# Mutating a minibinder against a Paenibacillus darwinianus tetratricopeptide repeat protein

The target is a tetratricopeptide repeat protein from Paenibacillus darwinianus, possibly a single domain of it.

Target sequence: GEPYLRLAAVTAGGDANKALGYLEAFRGIHSSSCEGYYRMGRIYKALGRKSEARQAFEEALHVYRSLPRYKKREERGWALRSFWARNGV

Starting minibinder: MSSSRDIMRKLKRLIRSIVRDVAPLLGPGGPDDSPENRRVFAEVVEFIISALESKHFKEKLKDPEDQEELRKAIRALKRLLRRLRRKQ

The predicted pose of the binder on its target:
């Protein structure tokens, strides 16, 4: 059960850790994206890092709440996805 | 706030790193060539493209030379994304 899920996550994690590193580096260049935090949450979830996944989805929602009206319209789909994904972690 | 030149320098370094590290995954029988790995990298590349094409990011780069460098970067990323999605 649990050990096999952790082993599978570790086996896939080498490339997923690289992907996460690229997202983190890009966030240093351009931040404040609901989509970005949602995608980070999905990667953390794939790695089995549930606490960090929940935190990323929560950050997506915090970013959404602070957006101006025209940006909220653009990011609403990502915010909804982040809300449901956070609750399903 | 970072300057436009600083933003472009960091962006070019990041894109070079992505292309260098993803290229081995695209070879037949490569050690990391799997649908899941390709999907994960495709998600990252797609997100970066979307962010770079946003009005918010474009407003940070007012220099025409930086805008041209940005367009070149986006084209390279789109080419990579197509390769990531064409493999089974």
């Amino acid at each position: 059960g649990e050990p096999y899920l952790r082993l599978a996550a570790v086996t896939a994690g080498g490339d997923a850790n690289k992907a996460l590193g690229y997202l983190e580096a890009f966030r240093g260049i351009h931040s404040s994206s609901c989509e970005g935090y949602y995608r980070m949450g999905r990667i953390y979830k794939a790695l089995g890092r549930k606490s960090e996944a929940r935190q990323a989805f929560e950050e997506a929602l915090h970013v959404y709440r602070s957006l101006p009206r025209y940006k909220k319209r653009e990011e609403r789909g990502w915010a909804l996805r982040s809300f449901w994904a956070r609750n399903g972690v | 706030m970072s300057s436009s030149r600083d933003i472009m320098r960091k962006l070019k370094r990041l894109i070079r790193s992505i292309v260098r590290d993803v290229a081995p995954l695209l070879g037949p029988g490569g050690p990391d060539d799997s649908p899941e790995n390709r999907r994960v990298f495709a998600e990252v590349v797609e997100f970066i493209i979307s962010a770079l094409e946003s009005k918010h990011f474009k407003e940070k780069l007012k220099d025409p030379e930086d805008q041209e460098e940005l367009r070149k970067a986006i084209r390279a990323l789109k080419r990579l994304l197509r390769r990531l999605r064409r493999k089974q």

All structures and effects here are computed: a prediction, not an assay, decides each outcome.

## Glutamine in place of Phe47

Predicted effect on affinity, glutamine in place of the binder's Phe47: detrimental. In the parent, this ring on the second helix lies against the target's Leu23, Phe26, Glu35, Gly36 and Arg39. The mutant cannot be placed on the target with confidence. A flexible, polar amide is probably a poor substitute for a broad nonpolar ring, and the starting design remains the parent.

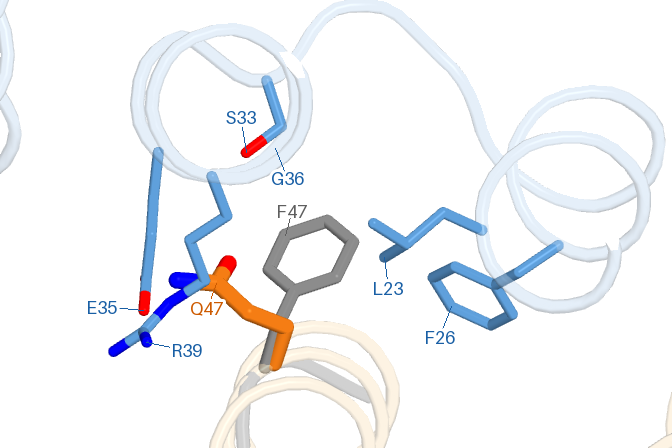
Glutamine in place of Phe47, overlaid on the parent's pose near target Leu23, Phe26 and Arg39, with the old side chain gray, the new one orange and target residues blue. Throughout, dashed lines are the polar contacts of just the one model drawn; the text counts only contacts that most of the models share.

## Glutamate in place of Ala51

The computed binding call for glutamate in place of Ala51 is a large gain. Alanine, one turn along from Phe47, touches only the target's Phe26. Glutamate keeps that contact and also hydrogen bonds to His30 and Ser32 in a target loop. Its shape seems to suit this boundary, offering a nonpolar stem to the ring and a carboxylate to the polar loop.

The pose shifts too. Binder Phe47 leaves target Glu35 and gains Met40 and Ile43, binder Val40 meets target Ala16, and the salt bridge from binder Glu43 to target Arg42 disappears. The benefit may therefore include better seating of the whole helix. This mutant becomes the parent.

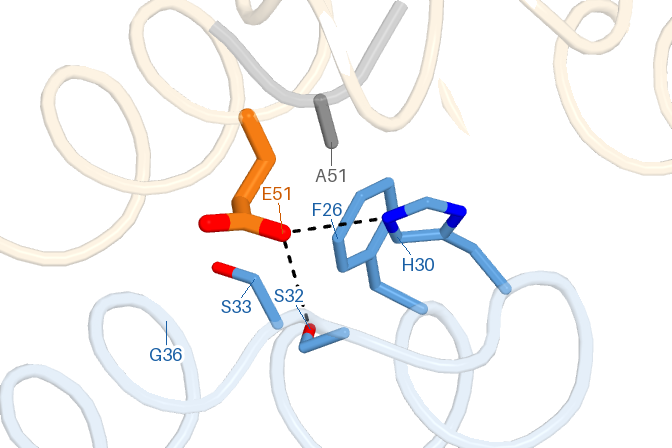
Glutamate in place of Ala51, with target Phe26, His30 and Ser32.

## Arginine in place of Ile7, glycine in place of His56

With arginine in place of Ile7 and glycine in place of His56, predicted affinity falls. On the first helix, Ile7 only grazes the target's Ile29, whereas arginine rests against it and hydrogen bonds to its backbone. On the third helix, His56 bonds to the backbone of target Ser31 and lies against Ser32 and Ser33, while glycine makes no lasting contact. The binder's Glu51 also loses its bond to Ser32. A looser hold on the loop plausibly outweighs the new contact, and neither mutation is kept.

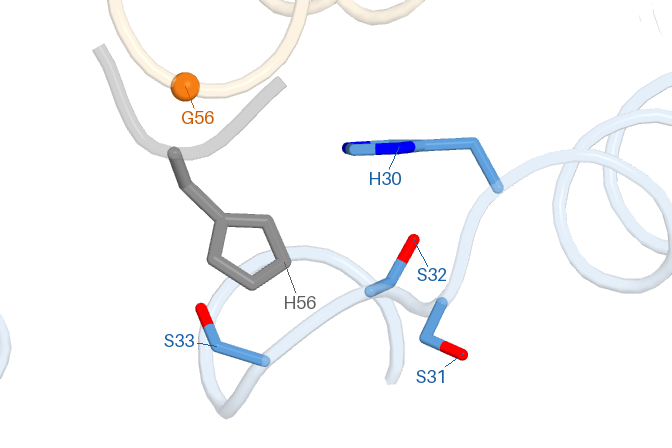
Glycine in place of His56, with target His30, Ser31, Ser32 and Ser33.

## Tryptophan in place of Val22, leucine in place of Val40

Predicted effect on affinity, tryptophan in place of Val22 with leucine in place of Val40: strongly detrimental. In the parent, Val22 touches the target's Tyr22, and Val40 sits against its Ala16 and Leu47. No reliable complex emerges for the mutant. Both replacements add bulk, so crowding is a reasonable guess, though either could be responsible. The parent stands.

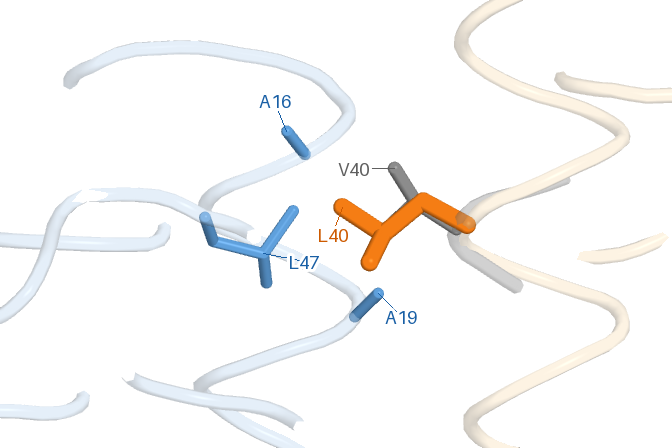
Leucine in place of Val40, overlaid on the parent's pose beside target Ala16, Ala19 and Leu47.

## Alanine in place of Asp32, methionine in place of Leu52

The modelled binding call for alanine in place of Asp32 with methionine in place of Leu52 is a large loss. Asp32, in a binder loop, sits close to the target's Asp15, so removing its charge might seem helpful. Leu52 touches target Phe26, and methionine is also nonpolar. Yet the mutant has no dependable pose, which these contacts do not explain. Both mutations are dropped.

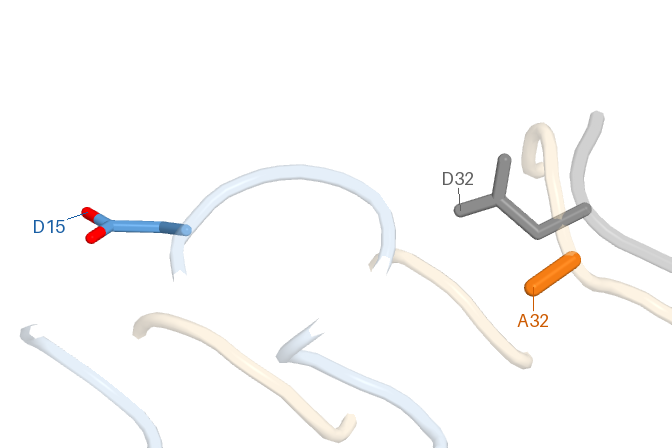
Alanine in place of Asp32, with target Asp15.

## Glutamate in place of Phe47, threonine in place of His56

Expected affinity drops sharply with glutamate in place of Phe47 and threonine in place of His56. In this parent, Phe47 fills a site formed by the target's Leu23, Phe26, Gly36, Arg39, Met40 and Ile43, while His56 holds the Ser31 to Ser33 loop. The mutant's position is uncertain. Even with Arg39 nearby, a carboxylate would probably be costly to bury among so many nonpolar groups, and threonine has less reach than histidine. Neither is retained.

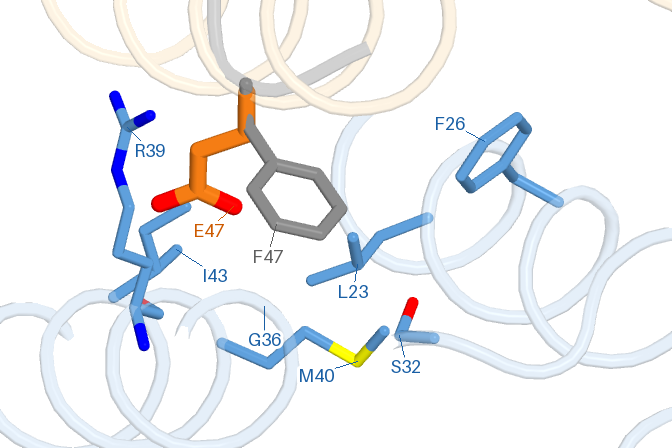
Glutamate in place of Phe47, overlaid on the parent's pose among target Leu23, Phe26, Arg39, Met40 and Ile43.

## Isoleucine in place of Val40, threonine in place of Phe47

Predicted effect on affinity, isoleucine in place of Val40 with threonine in place of Phe47: strongly detrimental. Isoleucine keeps valine's contacts with target Ala16 and Leu47. Threonine, however, reaches only Leu23 and Arg39, giving up the ring's contacts with Phe26, Gly36, Met40 and Ile43. The binder's His56 also comes away from the target loop. An underfilled site at position 47 is the likelier cause, although the mutations are not separated. The parent is unchanged.

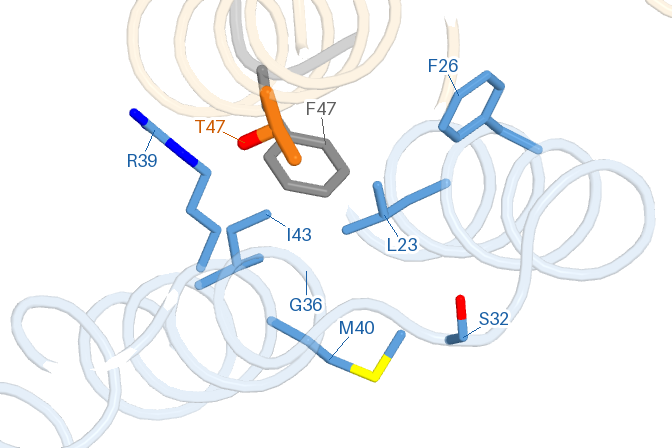
Threonine in place of Phe47, with target Leu23, Phe26, Gly36, Arg39, Met40 and Ile43.

## Leucine in place of Ile7, histidine in place of Phe57

The computed binding call for leucine in place of Ile7 with histidine in place of Phe57 is a large loss. Ile7 has only a glancing contact with target Ile29, while Phe57, on the third helix, leans on target His30. The mutant finds no convincing pose. A smaller, more polar ring may support His30 less well, though leucine could contribute too. Both are discarded.

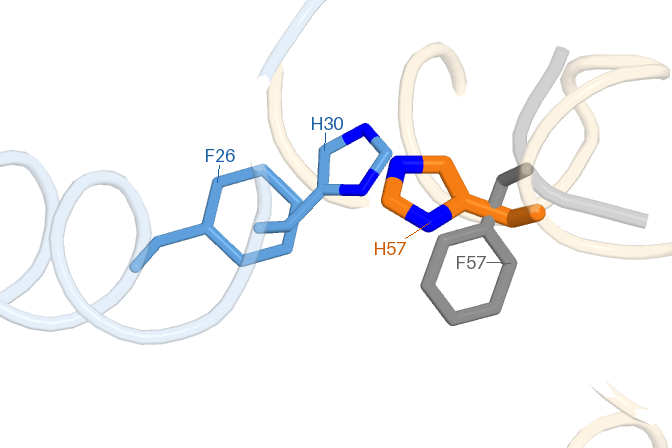
Histidine in place of Phe57, overlaid on the parent's pose beside target Phe26 and His30.

## Isoleucine in place of Lys10, leucine in place of Ile48, arginine in place of Glu51

The mutant with isoleucine in place of Lys10, leucine in place of Ile48 and arginine in place of Glu51 has much lower predicted affinity. In the parent, Lys10 lies along target Ile29, and Ile48 and Glu51 both touch Phe26. The new complex is too uncertain to inspect. Arginine reverses the charge at position 51 and cannot accept hydrogen bonds as glutamate can, so it may forfeit the links to target His30 and Ser32. The other mutations could share the blame, and none is kept.

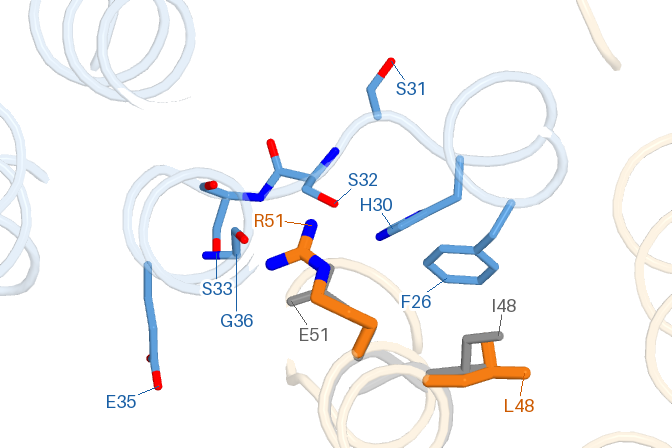
Arginine in place of Glu51 and leucine in place of Ile48, overlaid on the parent's pose near target Phe26, His30 and Ser32.

## Valine in place of Leu14, valine in place of Glu51

Predicted effect on affinity, valine in place of both Leu14 and Glu51: strongly detrimental. From the first helix, Leu14 spans the target's Tyr22, Ala25, Phe26 and Ile29. The mutant yields no trustworthy pose. Valine would have less reach at position 14, and at 51 its side chain cannot hydrogen bond to the target loop. Either shortcoming could matter, and the parent stays.

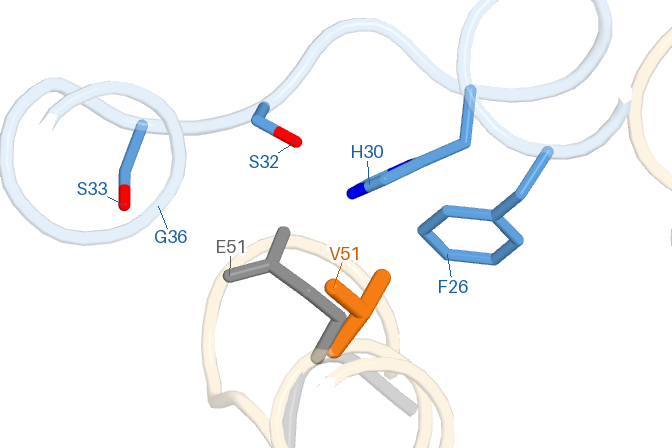
Valine in place of Glu51, overlaid on the parent's pose near target Phe26, His30 and Ser32.

## Asparagine in place of Phe47

The modelled binding call for asparagine in place of Phe47 is a large loss. The ring's contacts, from target Leu23 and Phe26 across to Met40 and Ile43, give way to an unresolved pose. Because this mutation comes alone, the loss belongs to position 47. As with glutamine, a smaller polar group seems unable to fill the site, so phenylalanine stays.

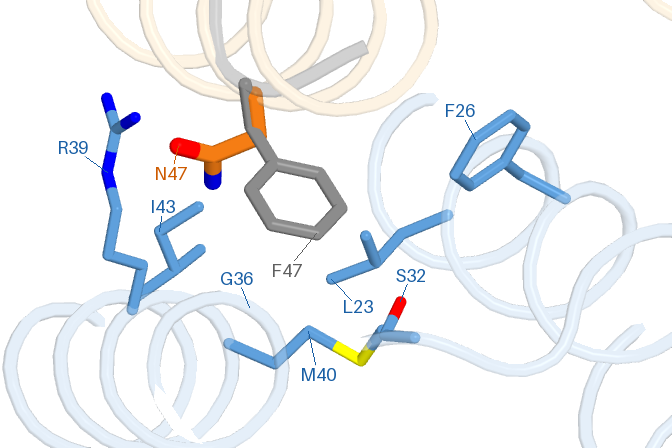
Asparagine in place of Phe47, overlaid on the parent's pose among target Leu23, Phe26, Met40 and Ile43.

## Alanine in place of Ser17, tyrosine in place of Phe57

Computed affinity falls steeply with alanine in place of Ser17 and tyrosine in place of Phe57. In the parent, Ser17 touches target Tyr22 and Phe57 touches target His30. The mutant is not docked with any certainty. Both tyrosine and the earlier histidine make position 57 more polar, which hints that a plain nonpolar ring is preferred, but neither is tested alone. The pair is set aside.

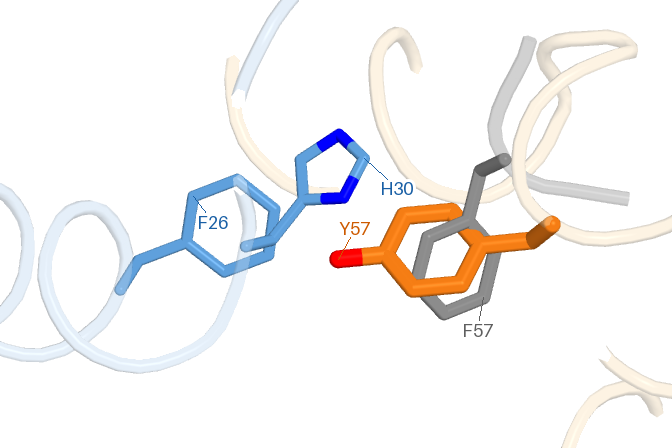
Tyrosine in place of Phe57, overlaid on the parent's pose beside target Phe26 and His30.

## Arginine in place of Ile7, leucine in place of Glu43

Predicted effect on affinity, arginine in place of Ile7 with leucine in place of Glu43: beneficial. Arginine makes fuller contact with target Ile29 than isoleucine does, this time without the backbone bond. On the second helix, Glu43 only skims the target's Ile43, while leucine brushes both Ile43 and Leu47, nonpolar neighbors that probably suit it better.

The gain comes despite lost hydrogen bonds from binder Ser50 to target Arg39 and binder Lys60 to target His30, and despite Leu52 leaving target Phe26. Neither mutation can claim sole credit, and both pass into the new parent.

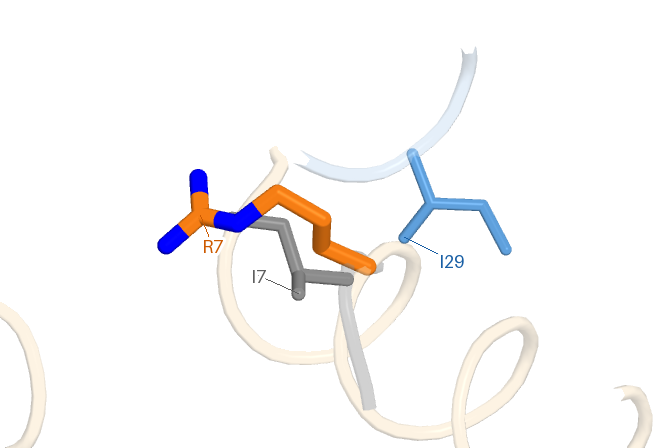
Arginine in place of Ile7, with target Ile29.

## Isoleucine in place of Leu14, serine in place of His56

The computed binding call for isoleucine in place of Leu14 with serine in place of His56 is a large loss. Isoleucine keeps only target Ala25, losing Tyr22, Phe26 and Ile29. Like valine, it branches close to the backbone, which may be the wrong shape here. Serine gives up histidine's hold on target Ser31 to Ser33 and just grazes His30. The binder's Glu51 also loses its bond to Ser32, and Glu59 its salt bridge to target Lys71. New contacts with Ile29 and Arg39 apparently do not compensate, so the parent stands.

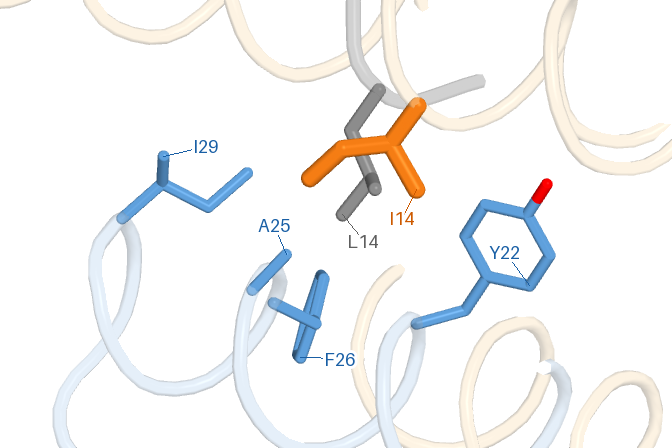
Isoleucine in place of Leu14, with target Tyr22, Ala25, Phe26 and Ile29.

## Glutamine in place of Asn37, arginine in place of His56, serine in place of Glu59

Predicted affinity decreases with glutamine in place of Asn37, arginine in place of His56 and serine in place of Glu59. Glutamine, on the second helix, touches target Val10 and Asp15 but lacks asparagine's hydrogen bond to Asp15. Arginine only skims the loop that histidine bonds to, and serine cannot maintain the salt bridge to target Lys71. Each mutation removes a polar link, so the cost may be shared. None goes forward.

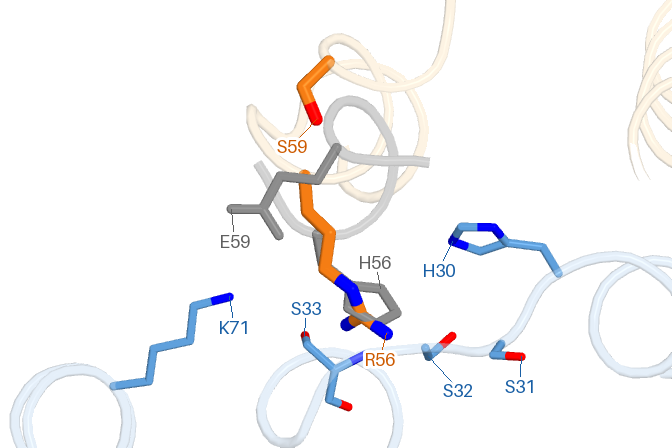
Arginine in place of His56 and serine in place of Glu59, with target His30 to Ser33 and Lys71.

## Alanine in place of Asp21, glutamine in place of Ser50, alanine in place of Glu65

Predicted effect on affinity, alanine in place of Asp21, glutamine in place of Ser50 and alanine in place of Glu65: beneficial. Alanine at 21, on the first helix, still touches target Tyr22 but gives up aspartate's hydrogen bond, which therefore seems dispensable. Glutamine just reaches target Arg39, where serine has no stable contact. Position 65, on the fourth helix, stays clear of the target. Elsewhere, binder Leu43 settles against target Leu47, and binder Phe41 leaves target Asp15. These modest changes do not clearly explain the gain, but all three mutations join the parent.

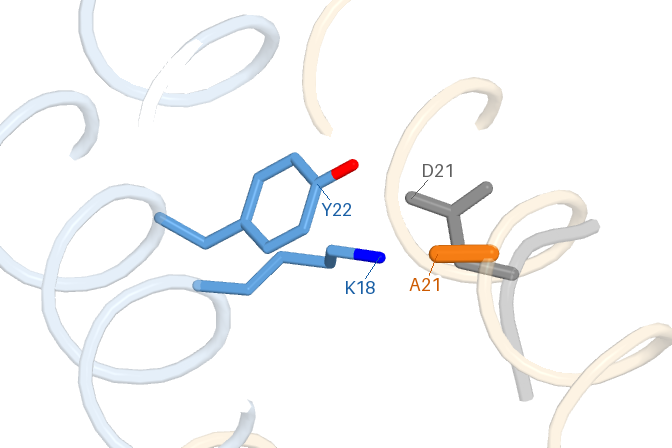
Alanine in place of Asp21, with target Lys18 and Tyr22.

## Arginine in place of Asp6, alanine in place of Val40

The modelled binding call for arginine in place of Asp6 with alanine in place of Val40 is a gain. Neither residue at position 6 holds a contact with the target. At 40, valine touches target Ala19 and Leu47 in this parent, while alanine touches Ala16 and Leu47. Binder Ser17 and Leu52 regain target Tyr22 and Phe26, respectively, although binder Glu36 comes near the like-charged target Asp15. A small residue may let the helix settle better, consistent with the losses involving leucine and isoleucine at 40, but that position never changes alone. Both mutations are carried forward.

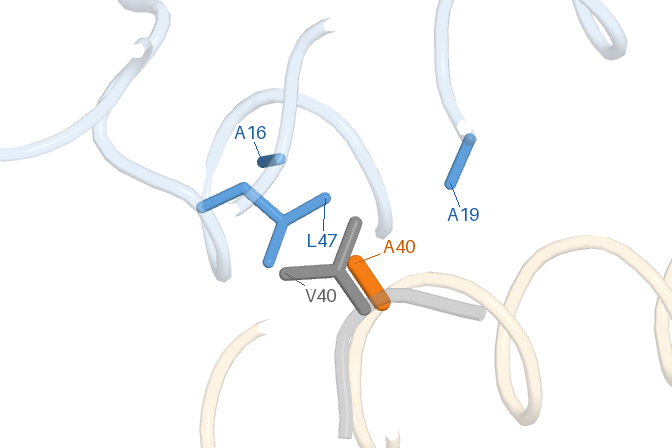
Alanine in place of Val40, with target Ala16, Ala19 and Leu47.

## Asparagine in place of Val44, tyrosine in place of Phe47

Expected affinity is far lower with asparagine in place of Val44 and tyrosine in place of Phe47. In the parent, Val44 rests on target Ala19 and Leu23, next to the site that Phe47 fills. The mutant has no credible pose. Both mutations bring polar groups to a largely nonpolar surface, probably without suitable hydrogen bond partners. Tyrosine preserves the ring, but its own effect cannot be separated from asparagine's. Neither is kept.

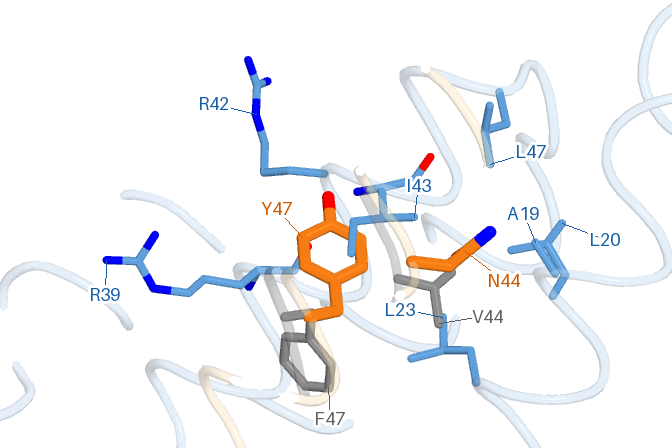
Tyrosine in place of Phe47 and asparagine in place of Val44, overlaid on the parent's pose near target Ala19, Leu23, Arg39 and Ile43.

## What this target wants from a binder

The best design carries Arg6, Arg7, Ala21, Ala40, Leu43, Gln50, Glu51 and Ala65. Its interface is confidently modelled, and its predicted binding is far better than that of the starting design.

Final minibinder: MSSSRRRMRKLKRLIRSIVRAVAPLLGPGGPDDSPENRRAFALVVEFIIQELESKHFKEKLKDPADQEELRKAIRALKRLLRRLRRKQ

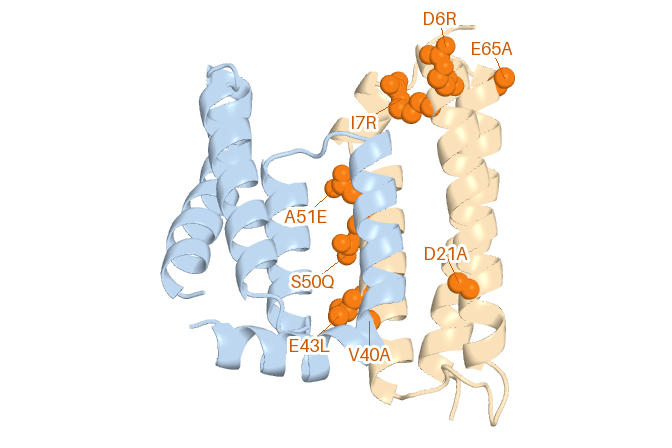
The final complex, with the target pale blue, the binder pale orange and side chains that differ from the start shown as orange spheres.

The predictions favor a nonpolar center, with binder Phe47 filling the site between target Leu23, Phe26, Met40 and Ile43. Around it, binder Leu11, Leu14, Ile48 and Leu52 cover target Phe26, while Ile18 and Phe41 meet Tyr22, and Val44 meets Ala19 and Leu23. At the edge, they favor glutamate at binder position 51, bonding to target His30 and Ser32. Phe47 and Glu51 have the firmest support, since both positions are tested singly.

Evidence from combined mutations also favors keeping binder His56 and Phe57 against the target loop, and Glu59 opposite target Lys71. The best design has a small residue at 40, a nonpolar one at 43 and a long side chain at 7, though their separate contributions are unknown.

Above all, the predictions argue against smaller polar or charged residues at binder position 47. More tentatively, they disfavor extra bulk at 22 and 40, branching near the backbone at 14, added polarity at 44 or 57, and replacements at 51 or 56 that loosen the hold on the target loop.